The starting design was a 76-residue minibinder directed at a metallo-beta-lactamase domain-containing protein from Candidatus Woesearchaeota. All structures and binding outcomes described here were computed, not measured.

Target sequence: MGTTEYQGVRISMLGHASALLEAGGKRVLIDPFKLNTVSTEPADLSRGHGAGGWAGGHADVVFVTHEHYDHCSIEDLQQACGKDTIVVTVVGCQSKLMQNIDAKTFLVVAPGDSGKVADTGIGFEAVAAYNTNKQFHPRENEWAGFVVTINGVRVYHAGDTDLISEMGSVQCDVALLPVSGTYVMTAEEAARAAGVVGCKLAIPMHYGGIVGTIADAQRFIALLPQGVAGRILE

Starting design: MPAWERLEEELAPFASGRGYDVELVVAPRPDDPSRYRIVGMVLEALPDVPDDEASEARAYEIARRYRELKAELEAQ

A model of the two together, with the target as the first chain:
């Protein structure tokens, strides 16, 4: 489990595209997947951590970017969600989640929607997430990345996406960007995306579990534009 | 009636005809707290509607209609 702090917000990458944001006694989870997997295999060095990433209990807010198994894991969502949890997601996920997950509310949003999540103090902006030259994440599915506002800090989790024109309207302090190339942006494209979204801190994701390796993350860091700090959270 | 209630009145029969109840989630506007904005929606499948690809396709239709109505409202 890799953790950093940005202006009072703890940001943890739990593996693949799973992120945990913590501030003010609130826990926000994005795309939970394999929350309790502890790798003891030397060959799984790209995940790099020996302890489980999720400490238990229930998240206050969970964002689910799209319905692929590695982002919308029923088993992990059942663990992370409880009766006080608010799930924010897209239309493609809502039926499966409502049938299988115990949560207070399933808020369905589309790219371009924004607001506050009830009285949690958490804000969001839904941003389109799609492939421009691949078939795995079609634009018509209305899948999303999210700018999550917690403790006044704007954290952009891009979901599964290529470099897209909608990123030009994003403004964030921290960006969590996919870098593995096969189904998502390459490291080069993601480094350009970090510049486009105007973040101060860029963190690579979507590598080491299913696709990609630490080398993709290292290349991403090496290619970041001037003025953008990079951090690999392993 | 407030603008968001008019949207809900148009969306509800559209969603019901496709097997879903819909409820809009609203909040006071930051620039004018006496007015509301739409944050998103809650969709619930009606009883006896099967959970299959056709039901999922109908949910996408509802989401599309939601966005159209919201955009029309915001243009006024």
């Amino acid at each position: 489990m890799g953790t950093t702090e940005y202006q009072g917000v703890r940001i943890s990458m739990l593996g693949h595209a799973s992120a945990l944001l913590e501030a003010g006694g609130k826990r926000v989870l994005i795309d939970p997947f394999k929350l309790n997997t502890v790798s003891t295999e030397p060959a799984d060095l790209s995940r790099g951590h020996g302890a489980g990433g999720w400490a238990g209990g229930h998240a206050d807010v969970v964002f689910v970017t799209h319905e692929h198994y590695d982002h919308c894991s029923i088993e992990d969502l059942q663990q992370a969600c409880g009766k006080d949890t608010i799930v924010v997601t897209v239309v493609g996920c809502q039926s499966k989640l409502m049938q299988n997950i115990d949560a207070k509310t399933f808020l369905v949003v589309a790219p371009g929607d924004s607001g506050k999540v009830a009285d949690t103090g958490i804000g969001f902006e839904a941003v389109a997430a799609y492939n421009t030259n691949k078939q795995f994440h079609p634009r018509e599915n209305e899948w999303a990345g999210f700018v999550v506002t917690i403790n006044g800090v704007r954290v952009y989790h891009a979901g599964d996406t290529d470099l897209i024109s909608e990123m030009g309207s994003v403004q964030c302090d921290v960006a969590l960007l996919p870098v593995s190339g096969t189904y998502v942006m390459t490291a080069e494209e993601a480094a350009r995306a970090a510049g486009v979204v105007g973040c101060k801190l860029a963190i690579p994701m979507h590598y080491g579990g299913i696709v990609g390796t630490i080398a993709d993350a290292q290349r991403f860091i090496a290619l970041l534009p001037q003025g953008v700090a990079g951090r690999i959270l392993e | 009636m407030p603008a968001w209630e008019r949207l809900e009145e148009e969306l509800a029969p559209f969603a019901s005809g496709r097997g879903y109840d819909v409820e809009l989630v609203v909040a006071p506007r930051p620039d004018d707290p006496s007015r509301y904005r739409i944050v998103g929606m809650v969709l619930e499948a009606l009883p006896d509607v099967p959970d299959d690809e056709a039901s999922e396709a109908r949910a996408y239709e509802i989401a599309r209609r939601y966005r159209e109505l919201k955009a029309e409202l915001e243009a006024q």

The binder's second strand lay along a target strand, with a backbone hydrogen bond joining its Met41 to target Val108. Its second helix set Tyr60 and Ala63 against target Val91, while its Arg67 and Lys70 formed salt bridges with target Glu142 and Asp113, respectively. From a binder loop, Asp51 reached target Ser95 and Gln99. Each candidate was made from the best design so far, called the parent.

The first candidate combined I38H and G40V and was predicted to bind far worse than the parent. Both second-strand positions had only grazed the target, Ile38 at Ser114 and Gly40 along Leu107 to Val109. The candidate could not be placed reliably. Valine may have crowded the paired strands, but its effect could not be separated from the histidine's.

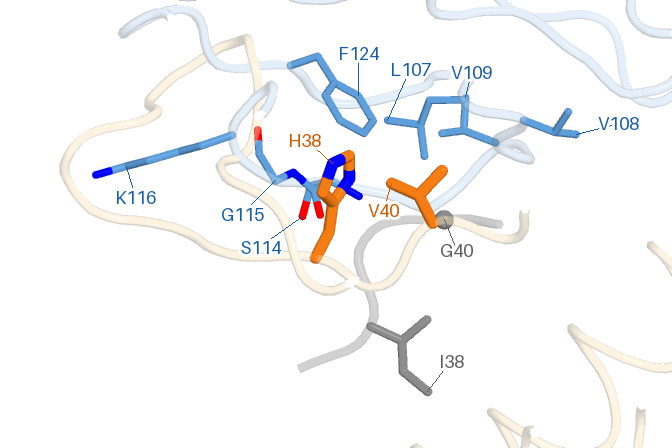
G40V and I38H are laid onto the parent's pose near target Leu107 to Val109 and Ser114, with old side chains gray, new ones orange and target residues blue. The close-ups each come from a single predicted structure, whose polar contacts are dashed; the description keeps to bonds found in a majority of the models.

The computed verdict on Y20F with E56I was essentially unchanged binding. Position 20, in the binder's first strand, still only brushed target Gln94, and now Ser95 too. Isoleucine removed a helix charge that had sat near the similarly negative target Glu67, yet the pair brought no net benefit and was not kept.

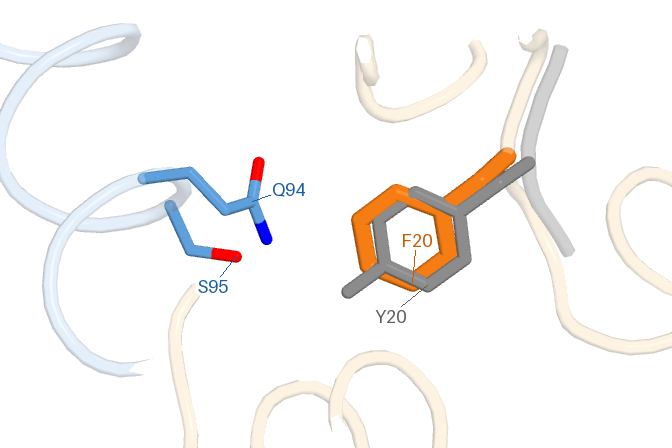
Y20F is shown beside target Gln94 and Ser95.

V39L with R64A probably impaired binding severely, according to the prediction. Binder Val39 had rested against target Gly115 and Phe124, whereas Arg64, on the helix, only skirted target Glu140 and Glu142. No dependable pose emerged. Leucine may have fitted the valine's site poorly, or the lost positive charge may have mattered near those acids.

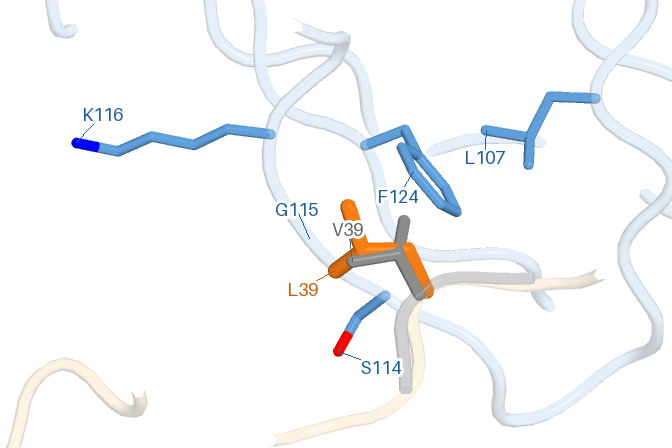
V39L is shown with target Gly115, Phe124 and their neighbors.

With R67Y, the binder was expected to hold the target far less avidly. Its Arg67 had lain against target Ala110 and Glu142, pairing with the latter's charge. Tyrosine cannot form that salt bridge, which may explain why the candidate found no convincing placement.

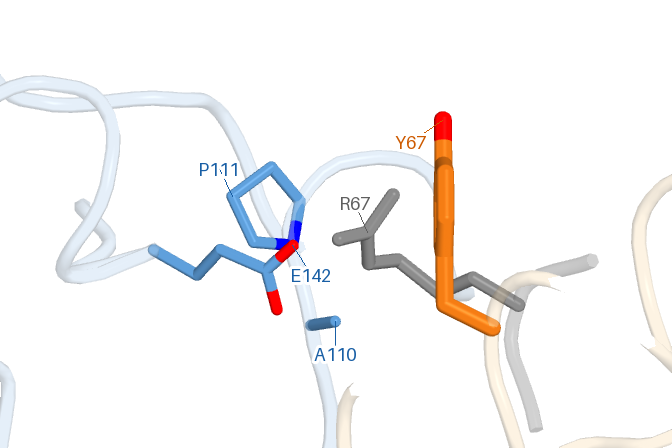
R67Y is shown near target Ala110, Pro111 and Glu142.

The modelled effect of M41F on binding was favorable. Like methionine, phenylalanine leaned on target Val108 and kept the backbone hydrogen bond to it. A rigid, hydrophobic ring suits a strand and might have covered the valine better, though the unchanged contacts did not explain the gain. This candidate became the parent.

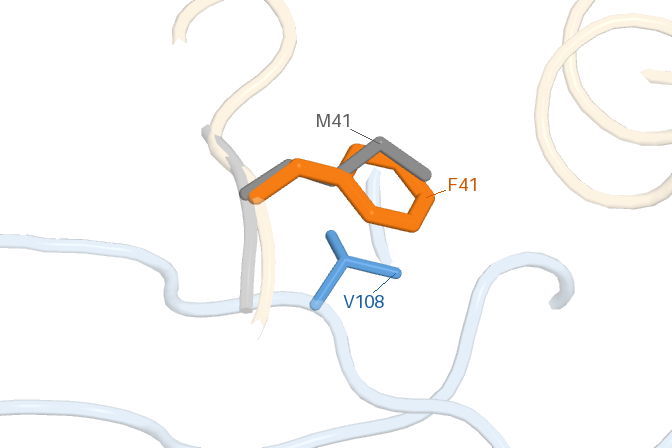
M41F is shown against target Val108.

Versus the new parent, Y66R was predicted to bind about equally well. On the binder's helix, tyrosine's hydrogen bond to target Asp113 gave way to a salt bridge from arginine. The aspartate seemed to accept either partner, and Tyr66 stayed.

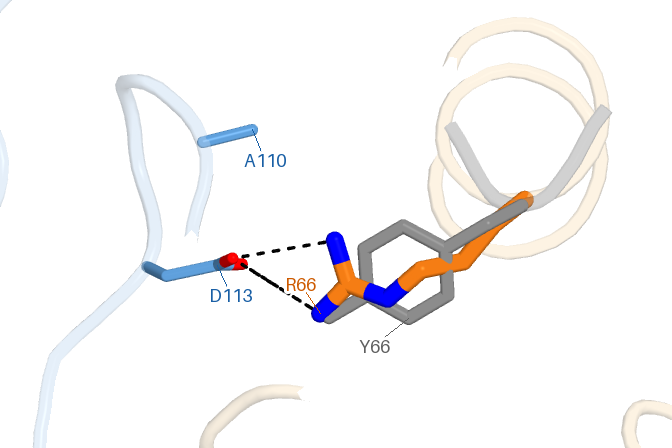
Y66R is shown with target Ala110 and Asp113.

For Y60F, the computed verdict was much weaker binding. The ring still nestled against target Val91, Gly92 and Asn141, but the hydrogen bond to target Glu67 was gone. Since only a hydroxyl had been removed, that bond was probably an important anchor for the binder's helix.

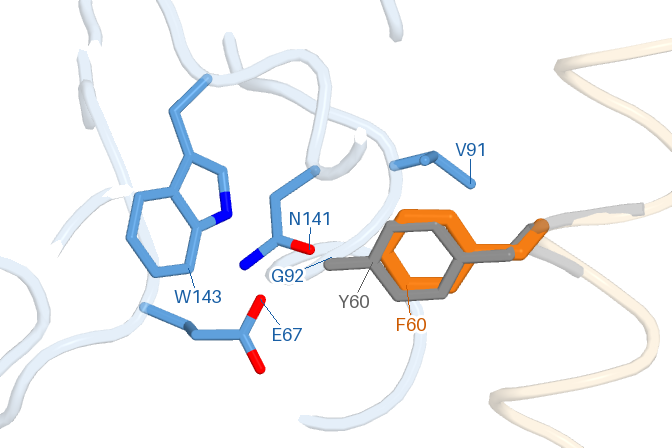
Y60F is shown among target Glu67, Val91, Gly92, Asn141 and Trp143.

R67E was predicted to impair binding greatly, and the candidate had no trustworthy pose. The replacement put a negative charge where the binder's arginine had paired with target Glu142, plausibly turning attraction into repulsion.

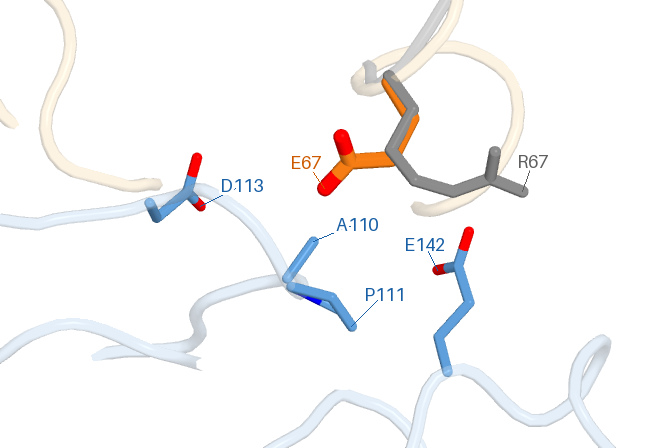
R67E is overlaid on the parent's pose near target Ala110, Pro111, Asp113 and Glu142.

With E44A, the binder was expected to hold the target much as before. Its second-strand Glu44 had touched target Met98 in the starting design but had no lasting contact in the parent, and alanine made none either. Binder Arg37 settled against target Ser114 without evident benefit, and the parent was retained.

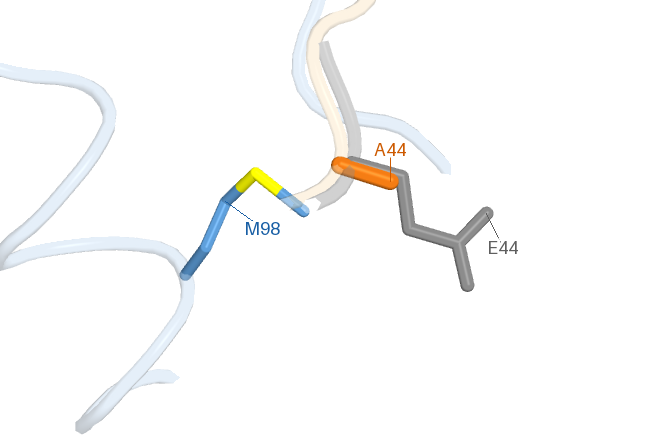
E44A is shown near target Met98.

The modelled effect of R67F together with K70S was strongly unfavorable. These replacements removed the helix's positive partners for target Glu142 and Asp113, and no reliable pose remained. Lost charge pairing was a likely cause, although the share due to K70S was not isolated.

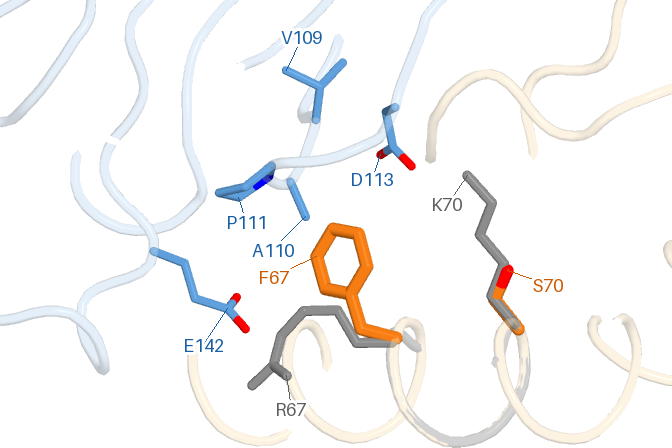
R67F and K70S are laid onto the parent's pose by target Ala110, Asp113 and Glu142.

Compared with the parent, A27N plus D48G was predicted to bind far better. In the binder's first strand, Ala27 had made no stable contact, whereas asparagine lay against target Lys116 and hydrogen-bonded to its backbone. Binder loop position 48 had no persistent contact before or after. The new amide bond to the target offered the more visible explanation, but the gain belonged to the pair, and both replacements joined Phe41 in the new parent.

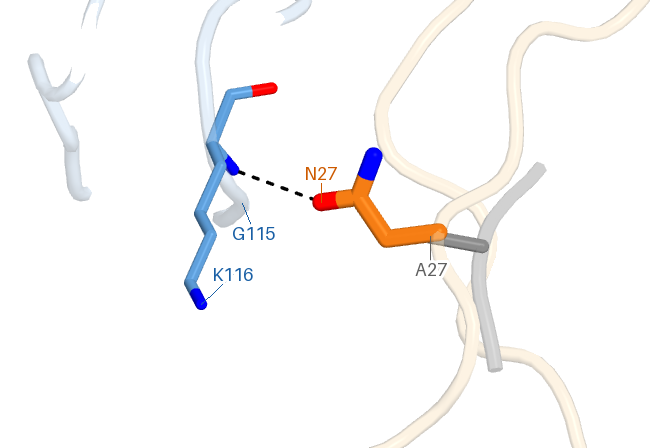
A27N is shown beside target Gly115 and Lys116.

The computed verdict on the reversion F41M was steady binding. Methionine kept the same backbone hydrogen bond and side-chain contact with target Val108. Phenylalanine's earlier advantage thus seemed to depend on the rest of the design, perhaps mattering less once Asn27 was present. Phe41 was retained.

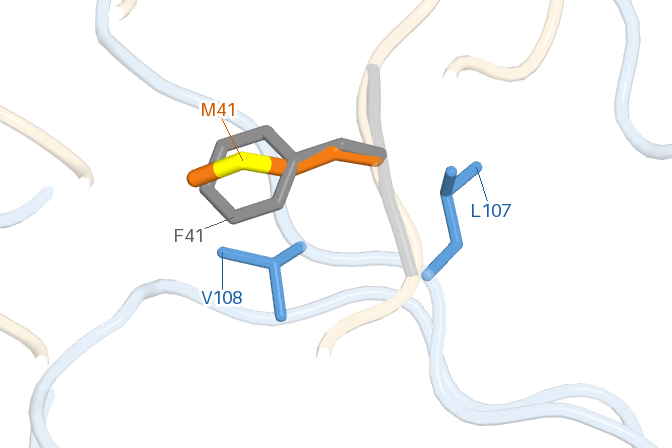
F41M is shown with target Leu107 and Val108.

N27E with V39I probably made little difference to binding, by prediction. Glutamate preserved the hydrogen bond to the backbone of target Lys116 and also touched Gly115. Isoleucine, branched near the backbone like valine, kept target Gly115 and Phe124 and added Ser114. Both strand positions apparently tolerated replacements that preserved their roles, and the parent stood.

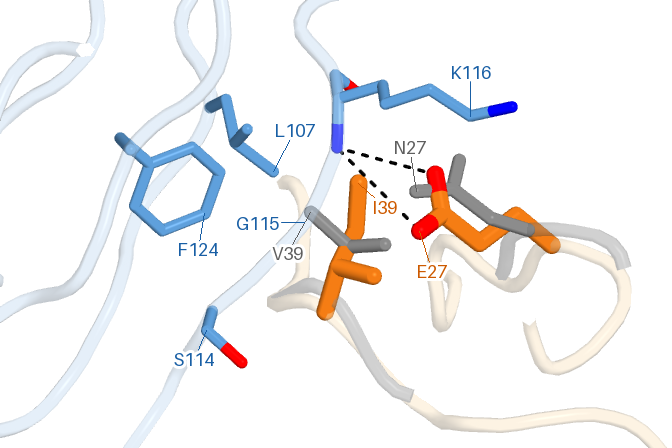
N27E and V39I are shown near target Ser114 to Lys116 and Phe124.

With D51S, the binder was expected to bind about as avidly as before. In its loop, serine kept a hydrogen bond to target Gln99 but lost aspartate's close fit against that residue and its bond to target Ser95. Those extras appeared dispensable, though nothing was gained and Asp51 stayed.

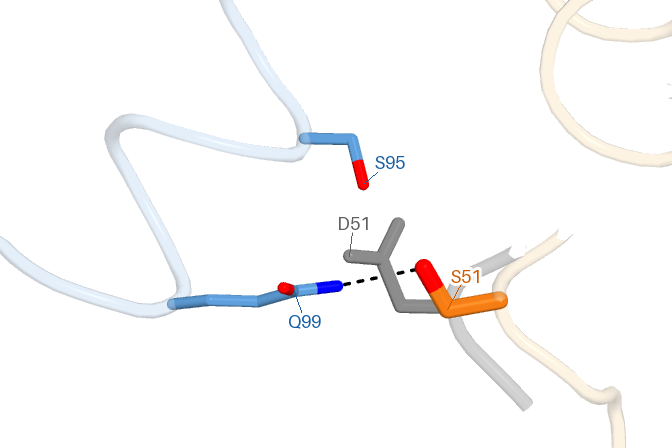
D51S is shown with target Ser95 and Gln99.

The modelled effect of N27A with F41M was strongly unfavorable. Alanine lost the hold on target Lys116, while methionine maintained the contacts with target Val108. New contacts from binder Glu44 to target Met98 and binder Tyr60 to target Trp143 did not compensate. Because F41M alone had been neutral in this parent, the loss pointed to Asn27, although the two reversions may have compounded each other.

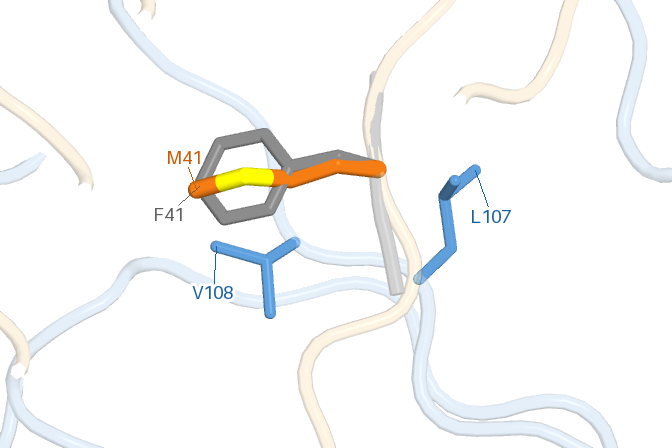
F41M is shown beside target Leu107 and Val108.

Versus the parent, R67L was predicted to bind far worse. Leucine touched target Val91 and Glu142 but lacked arginine's salt bridge to Glu142 and its hydrogen bond, present in this parent, to the backbone of target Pro111. Contacts also shifted elsewhere: binder Leu43 left target Gln94 and binder Tyr60 left target Gly92, while binder Val42 met target Thr105. Nonpolar bulk seemed a poor substitute for arginine's charged tip.

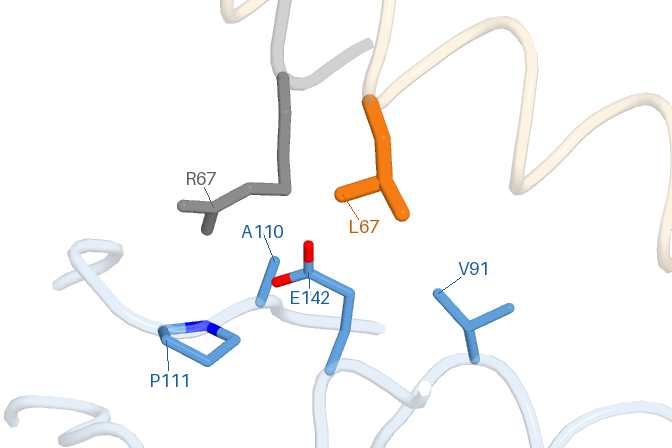
R67L is shown among target Val91, Ala110, Pro111 and Glu142.

For D51T, the computed verdict was little change in binding. Threonine sat against target Gln99 and hydrogen-bonded to it through both side chain and backbone, while the bond to target Ser95 disappeared. As with serine, a small neutral polar residue appeared sufficient, and the parent was kept.

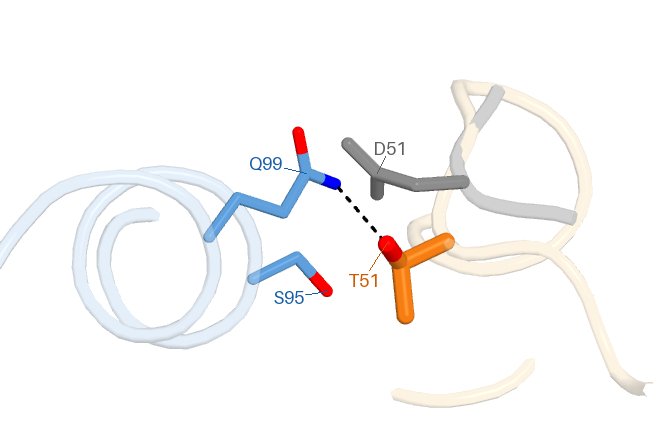
D51T is shown next to target Ser95 and Gln99.

The best design overall carried A27N, M41F and D48G. Its interface was modelled with confidence, and it was predicted to bind far better than the starting design.

Final design: MPAWERLEEELAPFASGRGYDVELVVNPRPDDPSRYRIVGFVLEALPGVPDDEASEARAYEIARRYRELKAELEAQ

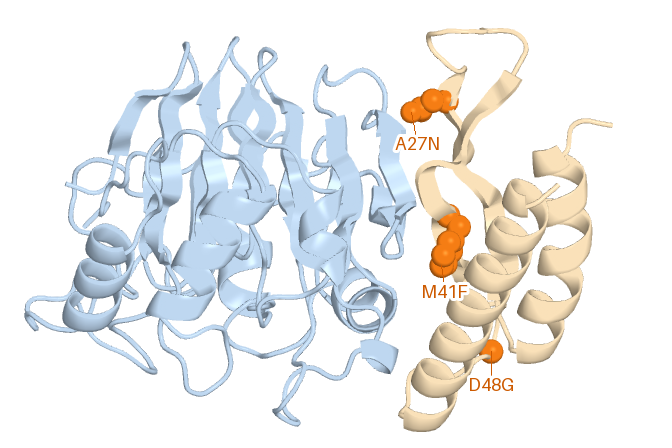
The final complex is shown with the target pale blue, the binder pale orange and the side chains that differ from the start as orange spheres.

Against this target, the predictions favored a binder helix that answered the acidic surface. Arg67 was preferred opposite target Glu142, and Tyr60 with its hydroxyl opposite target Glu67. Either tyrosine or arginine served at binder position 66, alongside Lys70, opposite target Asp113. On the binder's strands, they favored a polar side chain at 27 that could bond to the backbone of target Lys116, valine or isoleucine at 39, and a hydrophobic residue at 41 against target Val108, where phenylalanine matched or beat methionine. A small polar residue sufficed at binder position 51, facing target Gln99.

The predictions argued against aromatic, aliphatic or acidic replacements for binder Arg67 and against phenylalanine at 60. Alanine at 27 also looked unfavorable, as did I38H with G40V and V39L with R64A, though those changes were judged only in pairs.